The target is the substrate-binding subunit of an HI0074 family nucleotidyltransferase from Sphingomonadaceae, or possibly one domain of it. Its site is a largely helical surface, with hydrophobic patches bordered by charged side chains.

Target sequence: MTDALDFTPLARVIDALDDALGVLADKPWFDVQPLPVRNTLVSGAVQSVEFVYELAIKSLRRSLEHYFADVTPVDAMSFRTLIRTAAERGLIDQVEPWFAYRDMRNVTAHTYDRAKAQAVLAQAAALAGDARALCARLTALS

Starting binder, a 78-residue minibinder: GVGLLSEDALEAILKLAASGDSKLSFDFLLAVVKFFVDDDDDDDDDDEKKKLSSLRALFQKYFPDKFDDDLFDFFVLT

Computed backbone of the complex, before any changes:
Amino acid sequence: MTDALDFTPLARVIDALDDALGVLADKPWFDVQPLPVRNTLVSGAVQSVEFVYELAIKSLRRSLEHYFADVTPVDAMSFRTLIRTAAERGLIDQVEPWFAYRDMRNVTAHTYDRAKAQAVLAQAAALAGDARALCARLTALS
Amino acid sequence: GVGLLSEDALEAILKLAASGDSKLSFDFLLAVVKFFVDDDDDDDDDDEKKKLSSLRALFQKYFPDKFDDDLFDFFVLT
């Protein structure tokens, strides 16, 4: 109860990404919007991808610190060690997608090009699914 | 230049969402606002607070029943 971490914020950010992807996928509606509106919506969707990724990783670090006393120091863990530890604890199924998501986040710092934004958004649904599975497993720890 | 056009686009998006005939969710709009805030010039703290106050007011104008300062801070300032 009071010792349990709350992952409702992560779930909410994942829902926002799903909503963003639904907006971009509705081509009859999206394609008739003025160019500045379309660009802004794409940029917002890319921002949602970044937010989901960062909050998922933050949530994972907080959970390992809180629930697994033998996993220390989590702050000093490299990303690869963090993800392998999460897999060992049953919090994620496959490590390789998470390495790809980190690479994707690095690309989003340069989202001025529509082709680059499309490449990021092509992975966004997979990230949303993996982040949701992680969120459920983290929530189950409490 | 582009900042002014982006703000006009944001208000147009908020109007579409408020009309209820679009798939634009409130939480997605907060992510759009975060992009808009992060894309602007590095202003001092007073200018940033004034810009954020204007963006809060814009959201309150179109979503008075859903707006929550803590929710806005979570999406926009995180």
């Amino acid at each position: 109860m009071t010792d349990a971490l709350d992952f409702t914020p992560l779930a909410r950010v994942i829902d926002a990404l799903d909503d963003a992807l639904g907006v971009l996928a509705d081509k009859p509606w999206f394609d008739v919007q003025p160019l500045p509106v379309r660009n802004t919506l794409v940029s917002g969707a890319v921002q949602s991808v970044e937010f989901v990724y960062e909050l998922a990783i933050k949530s994972l670090r907080r959970s390992l610190e809180h629930y697994f006393a033998d996993v220390t120091p989590v702050d000093a863990m490299s990303f690869r060690t963090l993800i392998r530890t999460a897999a060992e604890r049953g919090l994620i199924d496959q490590v390789e997608p998470w390495f790809a998501y980190r690479d994707m986040r690095n690309v989003t710092a340069h989202t001025y090009d529509r082709a680059k934004a499309q490449a990021v958004l092509a992975q966004a649904a997979a990230l949303a699914g993996d982040a949701r599975a992680l969120c459920a497993r983290l929530t189950a720890l409490s | 230049g582009v900042g002014l056009l982006s703000e006009d686009a944001l208000e147009a998006i908020l109007k579409l969402a408020a009309s209820g005939d679009s798939k634009l969710s409130f939480d997605f709009l907060l992510a759009v606002v975060k992009f808009f805030v992060d894309d602007d010039d590095d202003d001092d703290d007073d200018d940033e607070k004034k810009k954020l106050s204007s963006l809060r007011a814009l959201f309150q104008k179109y979503f008075p029943d859903k707006f929550d300062d803590d929710l806005f801070d979570f999406f926009v300032l995180t």

All structures and outcomes here are computed: a prediction, not an assay, decides each verdict. Every swap is made in the binder and compared with the baseline, the best design so far.

Problem: In trial 1, which way does predicted affinity move with Asp21 to Phe, Asp27 to Tyr, Asp38 to Asn and Phe75 to Val?

Solution: Sharply downward. Tyr27 trades a salt bridge to target Arg12 for a hydrogen bond. The smaller Val75 keeps target Phe51 but loses Arg12, Val13 and Ala16. These losses may outweigh Phe21's firmer contact with target Trp29, though no swap is isolated.

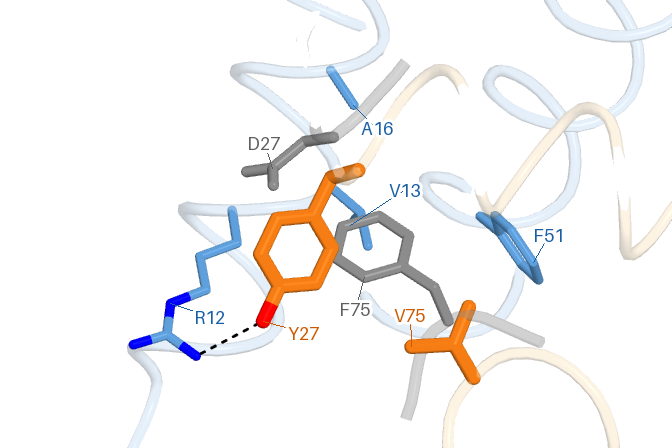
Phe75 to Val and Asp27 to Tyr near target Arg12, Val13, Ala16 and Phe51, with old side chains gray, new ones orange and target residues blue. Dashes in these pictures mark polar contacts in a single prediction; the text counts only contacts that most of the models share.

Problem: Is predicted binding better after Gly3 to Leu in trial 2, or not?

Solution: Not; it is worse. The glycine had no lasting contact, and the leucine only grazes the target around Asn39 and Tyr112. Meanwhile binder Phe74 loses target Val13 and Phe51, which may be the cost.

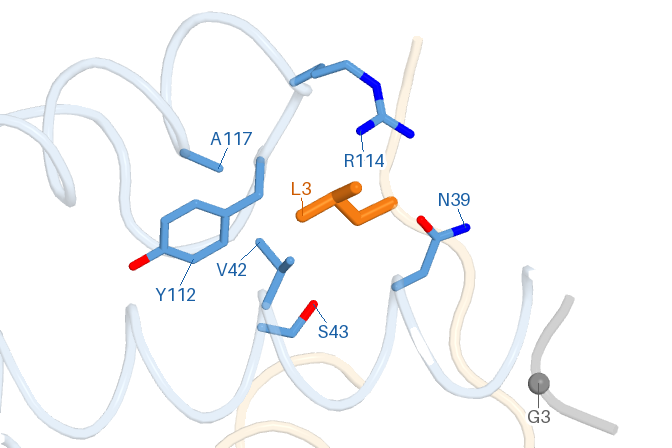
Gly3 to Leu near target Asn39 and Tyr112, with the old binder overlaid on the new pose.

Problem: Say whether Phe59 to Leu, in trial 3, hurts or helps predicted binding.

Solution: It helps, and this becomes the baseline. Neither side chain, in the binder's third helix, holds a target contact, so the effect is presumably indirect. Binder Ala31 settles against target Gln47, Ser48 and Phe51, while binder Phe74 and Thr78 leave Phe51.

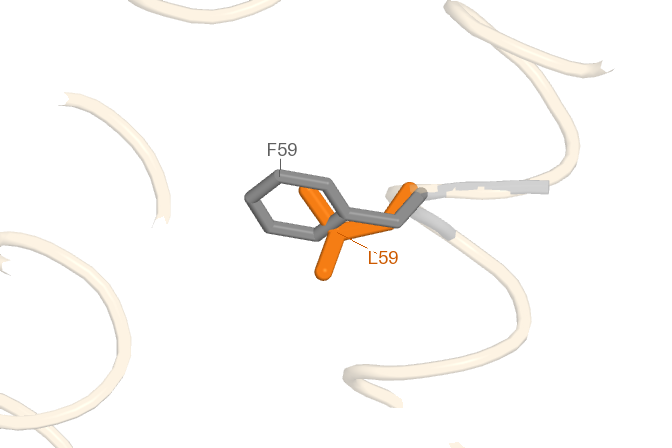
Phe59 to Leu, with no target residue close enough to draw.

Problem: Where does Asp27 to Phe take predicted affinity in trial 4?

Solution: Downward. The ring in the second helix still touches target Arg12 but cannot pair with its positive charge. Binder Leu71 and Phe75 also lose Arg12, suggesting that the salt bridge holds this flexible side chain in place for them.

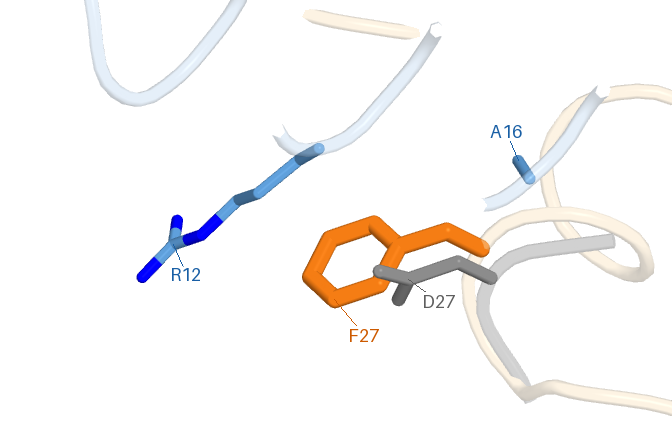
Asp27 to Phe beside target Arg12 and Ala16.

Problem: Does trial 5, Val2 to Asn, improve predicted binding?

Solution: No, it is about unchanged, and the baseline stays. Neither residue in this N-terminal loop engages the target steadily.

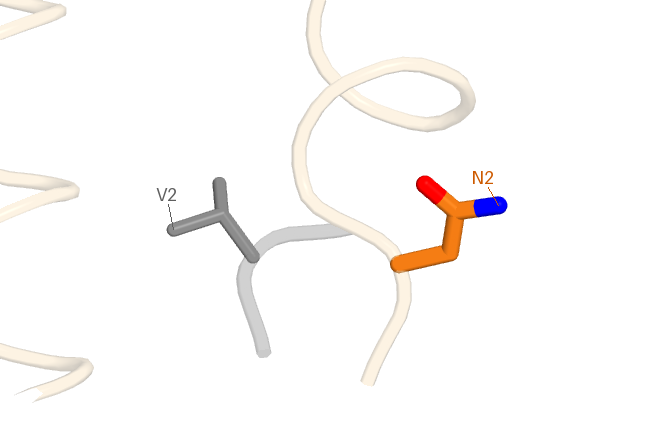
Val2 to Asn, with the old binder overlaid on the new pose and no target residue in range.

Problem: Do Ile13 to Met, Phe28 to Leu, Val32 to Gln and Lys34 to His help or hurt predicted binding in trial 6?

Solution: They hurt greatly, and the binder can no longer be placed reliably. Ile13 had rested on target Val37, Thr40 and Leu41, Phe28 and Val32 on Gly44, and Lys34 on Gln47 and Phe51. Disturbing so much of the central interface may be too much at once.

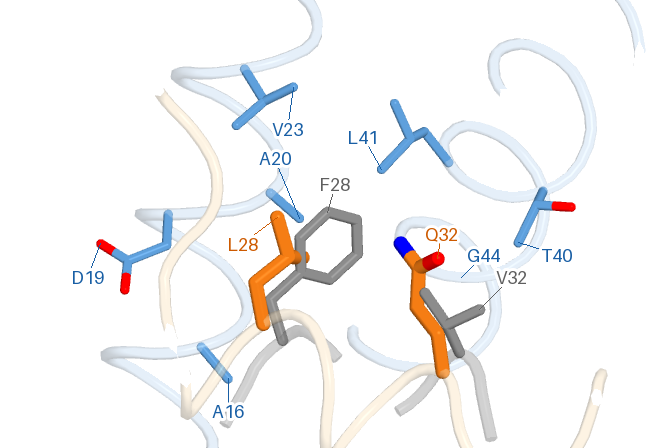
Phe28 to Leu and Val32 to Gln near target Ala20, Val23, Leu41 and Gly44.

Problem: In trial 7, which way does predicted affinity move with Phe28 to Tyr?

Solution: It stays about level, so the swap is not kept. Both rings cover target Ala20, Val23, Leu41 and Gly44. The hydroxyl adds a hydrogen bond to Leu41's backbone, perhaps only repaying the cost of shedding water.

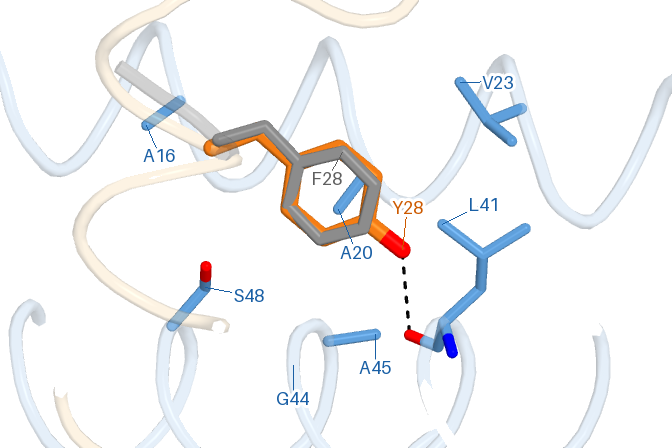
Phe28 to Tyr among target Ala20, Val23, Leu41 and Gly44.

Problem: Is predicted binding better after Phe28 to Leu in trial 8?

Solution: No, it is worse. Leucine keeps target Ala20 and Gly44 but falls short of Val23 and Leu41. The hollow lined by these residues seems to need an aromatic ring's reach.

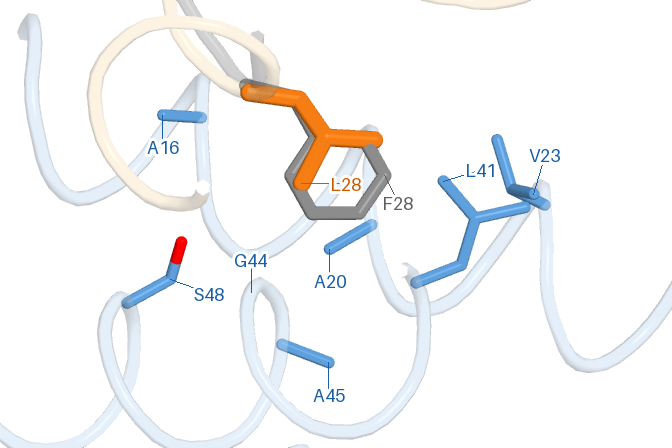
Phe28 to Leu among target Ala20, Val23, Leu41 and Gly44.

Problem: Say whether trial 9 helps or hurts predicted binding with Lys23 to Arg, Leu24 to Tyr, Ala31 to Val and Lys34 to Arg.

Solution: It hurts badly. Arg23 preserves the salt bridge to target Asp26, and Tyr24 adds target Leu41. But Val31 exchanges target Ser48 for Gly44, and Arg34 loses Gln47 and only brushes Phe51. Crowding between the helices is possible, but no single swap can be blamed.

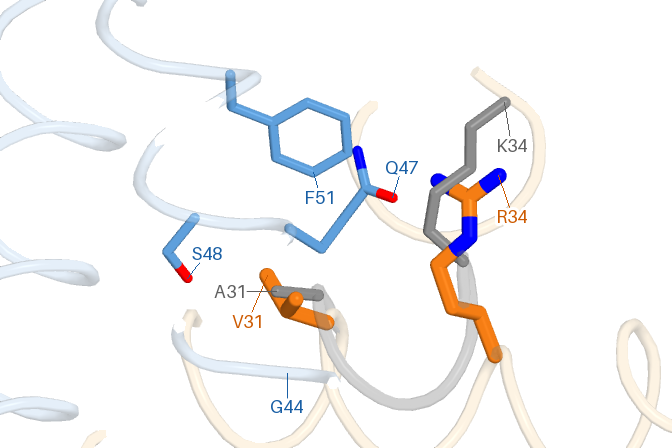
Ala31 to Val and Lys34 to Arg facing target Gly44, Gln47, Ser48 and Phe51.

Problem: Where does predicted affinity go in trial 10, with Leu16 to Arg, Leu71 to Phe, Phe74 to Ile and Phe75 to His?

Solution: Downward. Arg16 gains a hydrogen bond to target Gln33, and Phe71 keeps Arg12. However, Ile74 loses its hold, and the more polar His75 leaves target Arg12, Val13 and Phe51 for Pro9. Uncovering that largely hydrophobic patch is a plausible cause.

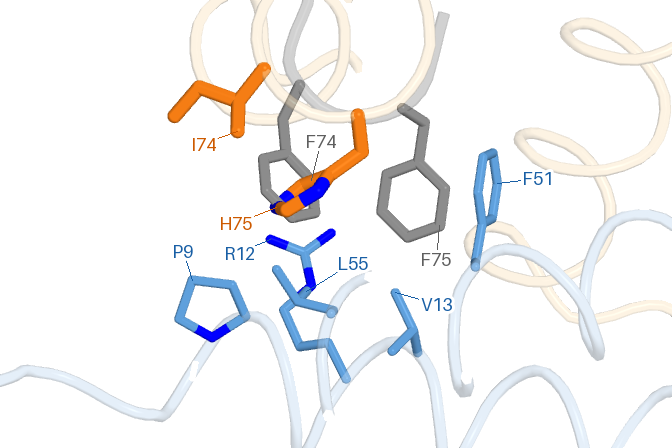
Phe75 to His and Phe74 to Ile near target Pro9, Arg12, Val13 and Phe51.

Problem: Does trial 11 improve predicted binding with Leu16 to Asn, Phe28 to Leu, Phe36 to Leu and Phe75 to Ile?

Solution: No, it is far worse, with no dependable placement. The swaps shrink or make polar the side chains that met target Trp29, Leu41, Thr40 and Phe51, respectively. Leu28 already lost ground alone and probably contributes.

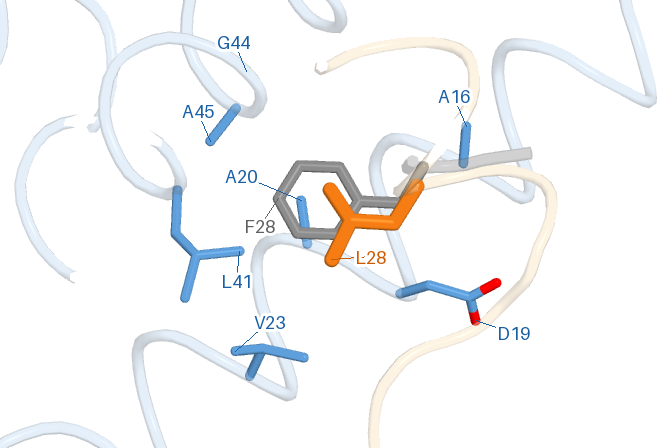
Phe28 to Leu near target Ala20, Val23, Leu41 and Gly44.

Problem: In trial 12, do Leu24 to Phe, Ser25 to Leu, Val32 to Ile and Phe75 to His hurt or help predicted binding?

Solution: They hurt severely, leaving the pose uncertain. Leucine's side chain cannot replace Ser25's hydrogen bond to target Asp19. Added bulk where binder Leu24 met target Val23 and Trp29, or where Val32 met Gly44, may also matter, as may the change at 75.

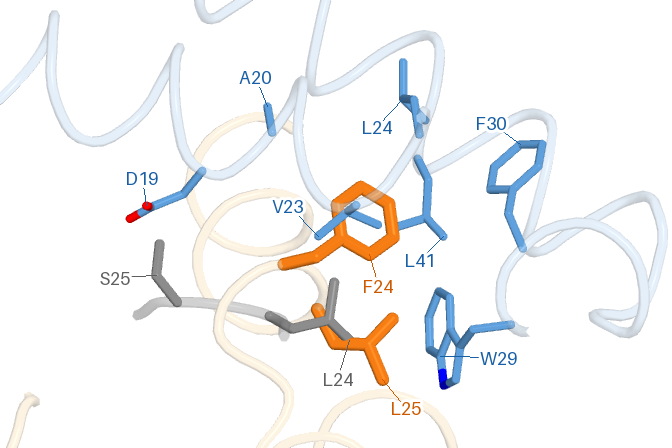
Leu24 to Phe and Ser25 to Leu near target Asp19, Val23 and Trp29, overlaid on the earlier pose.

Problem: Which way does predicted affinity move in trial 13, with Lys23 to Ala, Leu24 to Tyr, Asp38 to Tyr and Leu71 to Thr?

Solution: Steeply downward, and no trustworthy pose emerges. Alanine cannot form Lys23's salt bridge to target Asp26, and threonine offers less surface where Leu71 met target Arg12. Each swap's share is unknown.

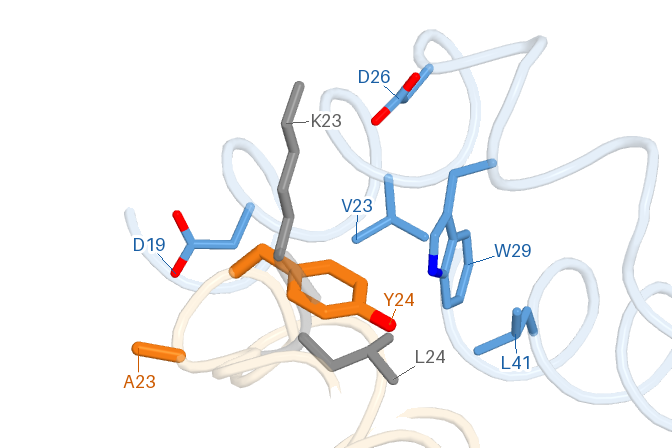
Leu24 to Tyr and Lys23 to Ala near target Val23, Asp26 and Trp29, overlaid on the earlier pose.

Problem: Is predicted binding better after Ala31 to Tyr in trial 14?

Solution: No, it is worse. Tyrosine keeps alanine's partners and adds target Val13, Ala16 and Gly44, but binder Lys34 and Phe75 lose target Phe51. The ring seems to displace its neighbours, so more contact need not mean a better fit.

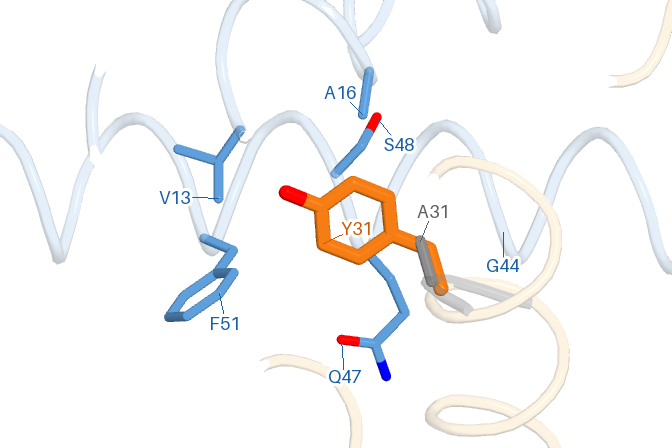
Ala31 to Tyr among target Val13, Ala16, Gly44, Gln47, Ser48 and Phe51.

Problem: Say whether Val2 to Asn, Gly3 to Leu, Phe28 to Tyr and Asp41 to Glu hurt or help predicted binding in trial 15.

Solution: They help, and all enter the baseline. Leu3 now lies against target Asn39 and forms a backbone hydrogen bond with Tyr112, which Asn2 brushes. Tyr28 bonds to target Leu41's backbone, while Glu41 stays clear of the target. Binder Phe74 and Thr78 regain target Phe51 as Ala31 withdraws. Singly, Asn2 and Tyr28 were neutral and Leu3 was unfavorable on the starting design, so the credit goes to the combination.

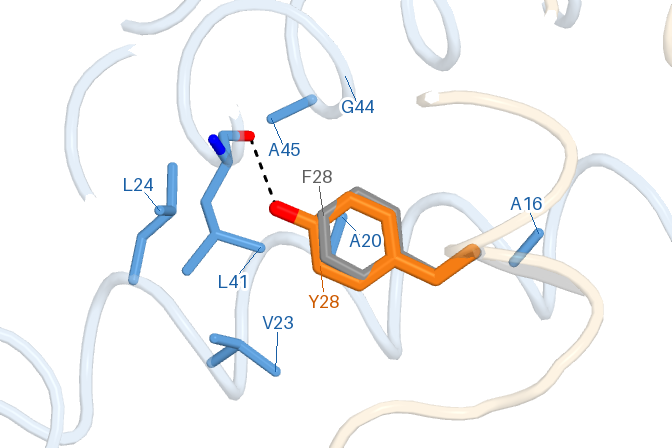
Phe28 to Tyr among target Ala20, Val23, Leu41 and Gly44.

Problem: On this baseline, where does Asp27 to Phe take predicted affinity in trial 16?

Solution: Downward again. The salt bridge to target Arg12 disappears, as does binder Leu71's contact with it. The repeat strengthens the case for a negative charge here.

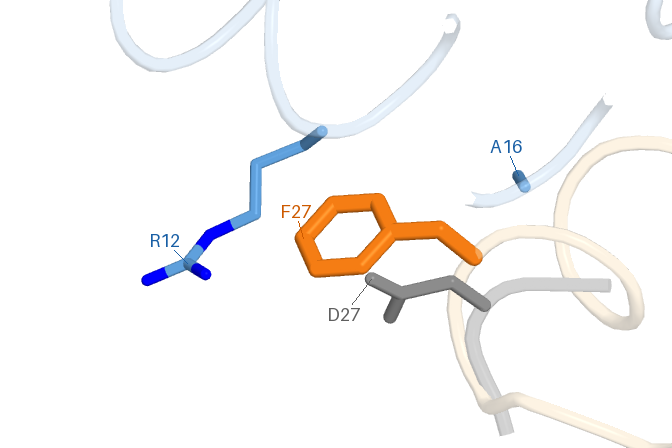
Asp27 to Phe beside target Arg12 and Ala16.

Problem: Does trial 17 improve predicted binding with Leu3 to Tyr, Leu16 to Phe, Asp39 to Lys and Phe75 to Leu?

Solution: No, it is worse. Tyr3 loses target Asn39 and Tyr112, Lys39 loses a faint contact with Tyr112, and Leu75 loses Arg12. Phe16's closer fit against target Trp29 apparently cannot compensate.

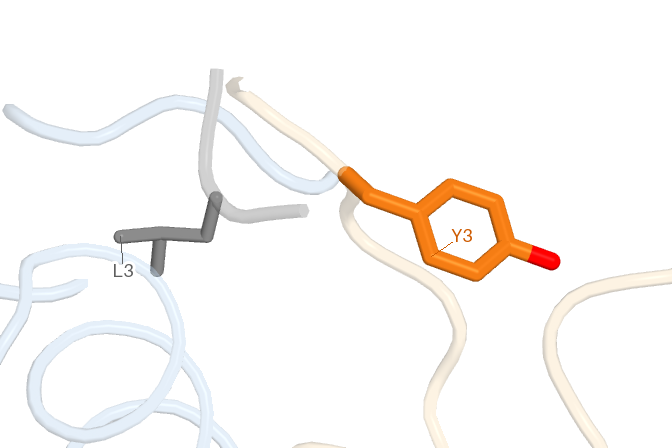
Leu3 to Tyr, with the old binder overlaid on the new pose and no target residue in range.

Problem: Do Gly1 to Asn, Ser25 to His, Asp39 to Val and Leu71 to Met help or hurt predicted binding in trial 18?

Solution: They hurt. Asn1 retains the backbone hydrogen bond to target Arg114, and Val39 gains a hydrogen bond to Tyr112. But His25 loses the bond to target Asp19, and Met71 only skims Arg12. Those losses may dominate.

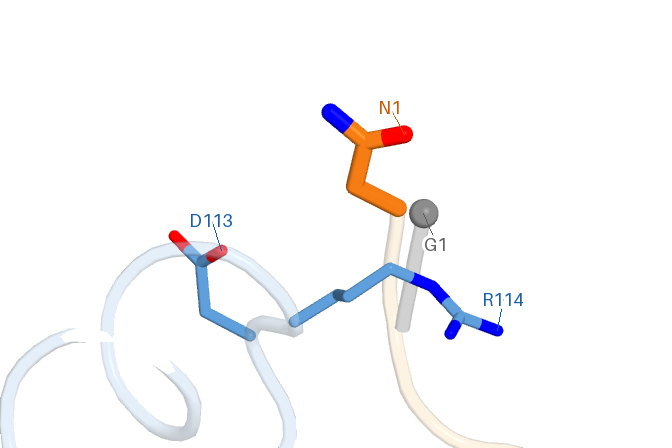
Gly1 to Asn beside target Asp113 and Arg114.

Problem: Which way does predicted affinity move with Ile13 to Pro in trial 19?

Solution: Downward. Proline keeps target Val37 and Thr40 but misses Leu41. Lacking a backbone amide hydrogen, it may also strain the binder's first helix.

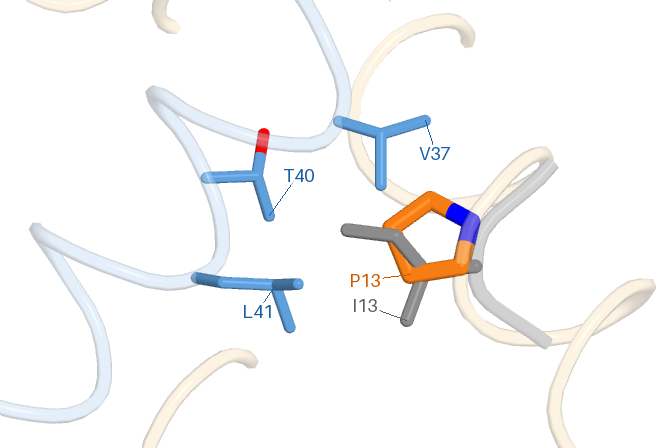
Ile13 to Pro facing target Val37, Thr40 and Leu41.

The best design is that of trial 15, which has a confidently predicted interface and improves on the start. It carries Val2 to Asn, Gly3 to Leu, Phe28 to Tyr, Asp41 to Glu and Phe59 to Leu.

Final sequence: GNLLLSEDALEAILKLAASGDSKLSFDYLLAVVKFFVDDDEDDDDDDEKKKLSSLRALLQKYFPDKFDDDLFDFFVLT

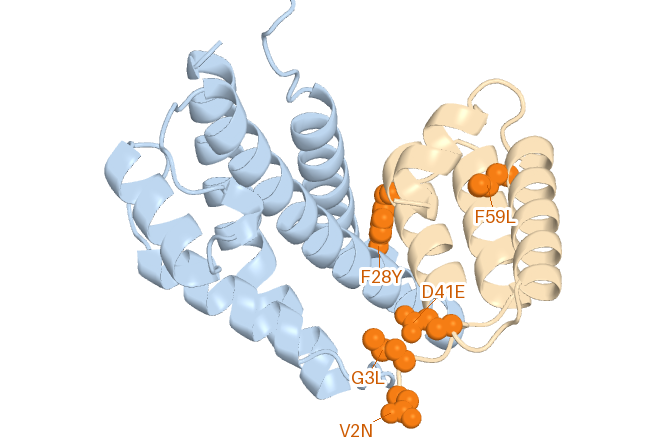
The final complex, with the target pale blue, the binder pale orange and side chains that differ from the start as orange spheres.

The predictions favor an aromatic ring at binder position 28, over target Ala20, Val23, Leu41 and Gly44, with isoleucine at 13 reaching Leu41 too. They favor aspartate at 27 against target Arg12, and a small residue at 31. Leucine at 59 helps from outside the interface.

Evidence from combined swaps is less certain. It supports binder Phe74 and Phe75 over target Val13 and Phe51, Lys23 paired with target Asp26, and Ser25 bonded to target Asp19. Leucine at 3 fits against target Asn39 and Tyr112 only alongside other swaps.

The predictions argue against shrinking the interface rings, removing the salt bridges, crowding position 31 or putting proline at 13.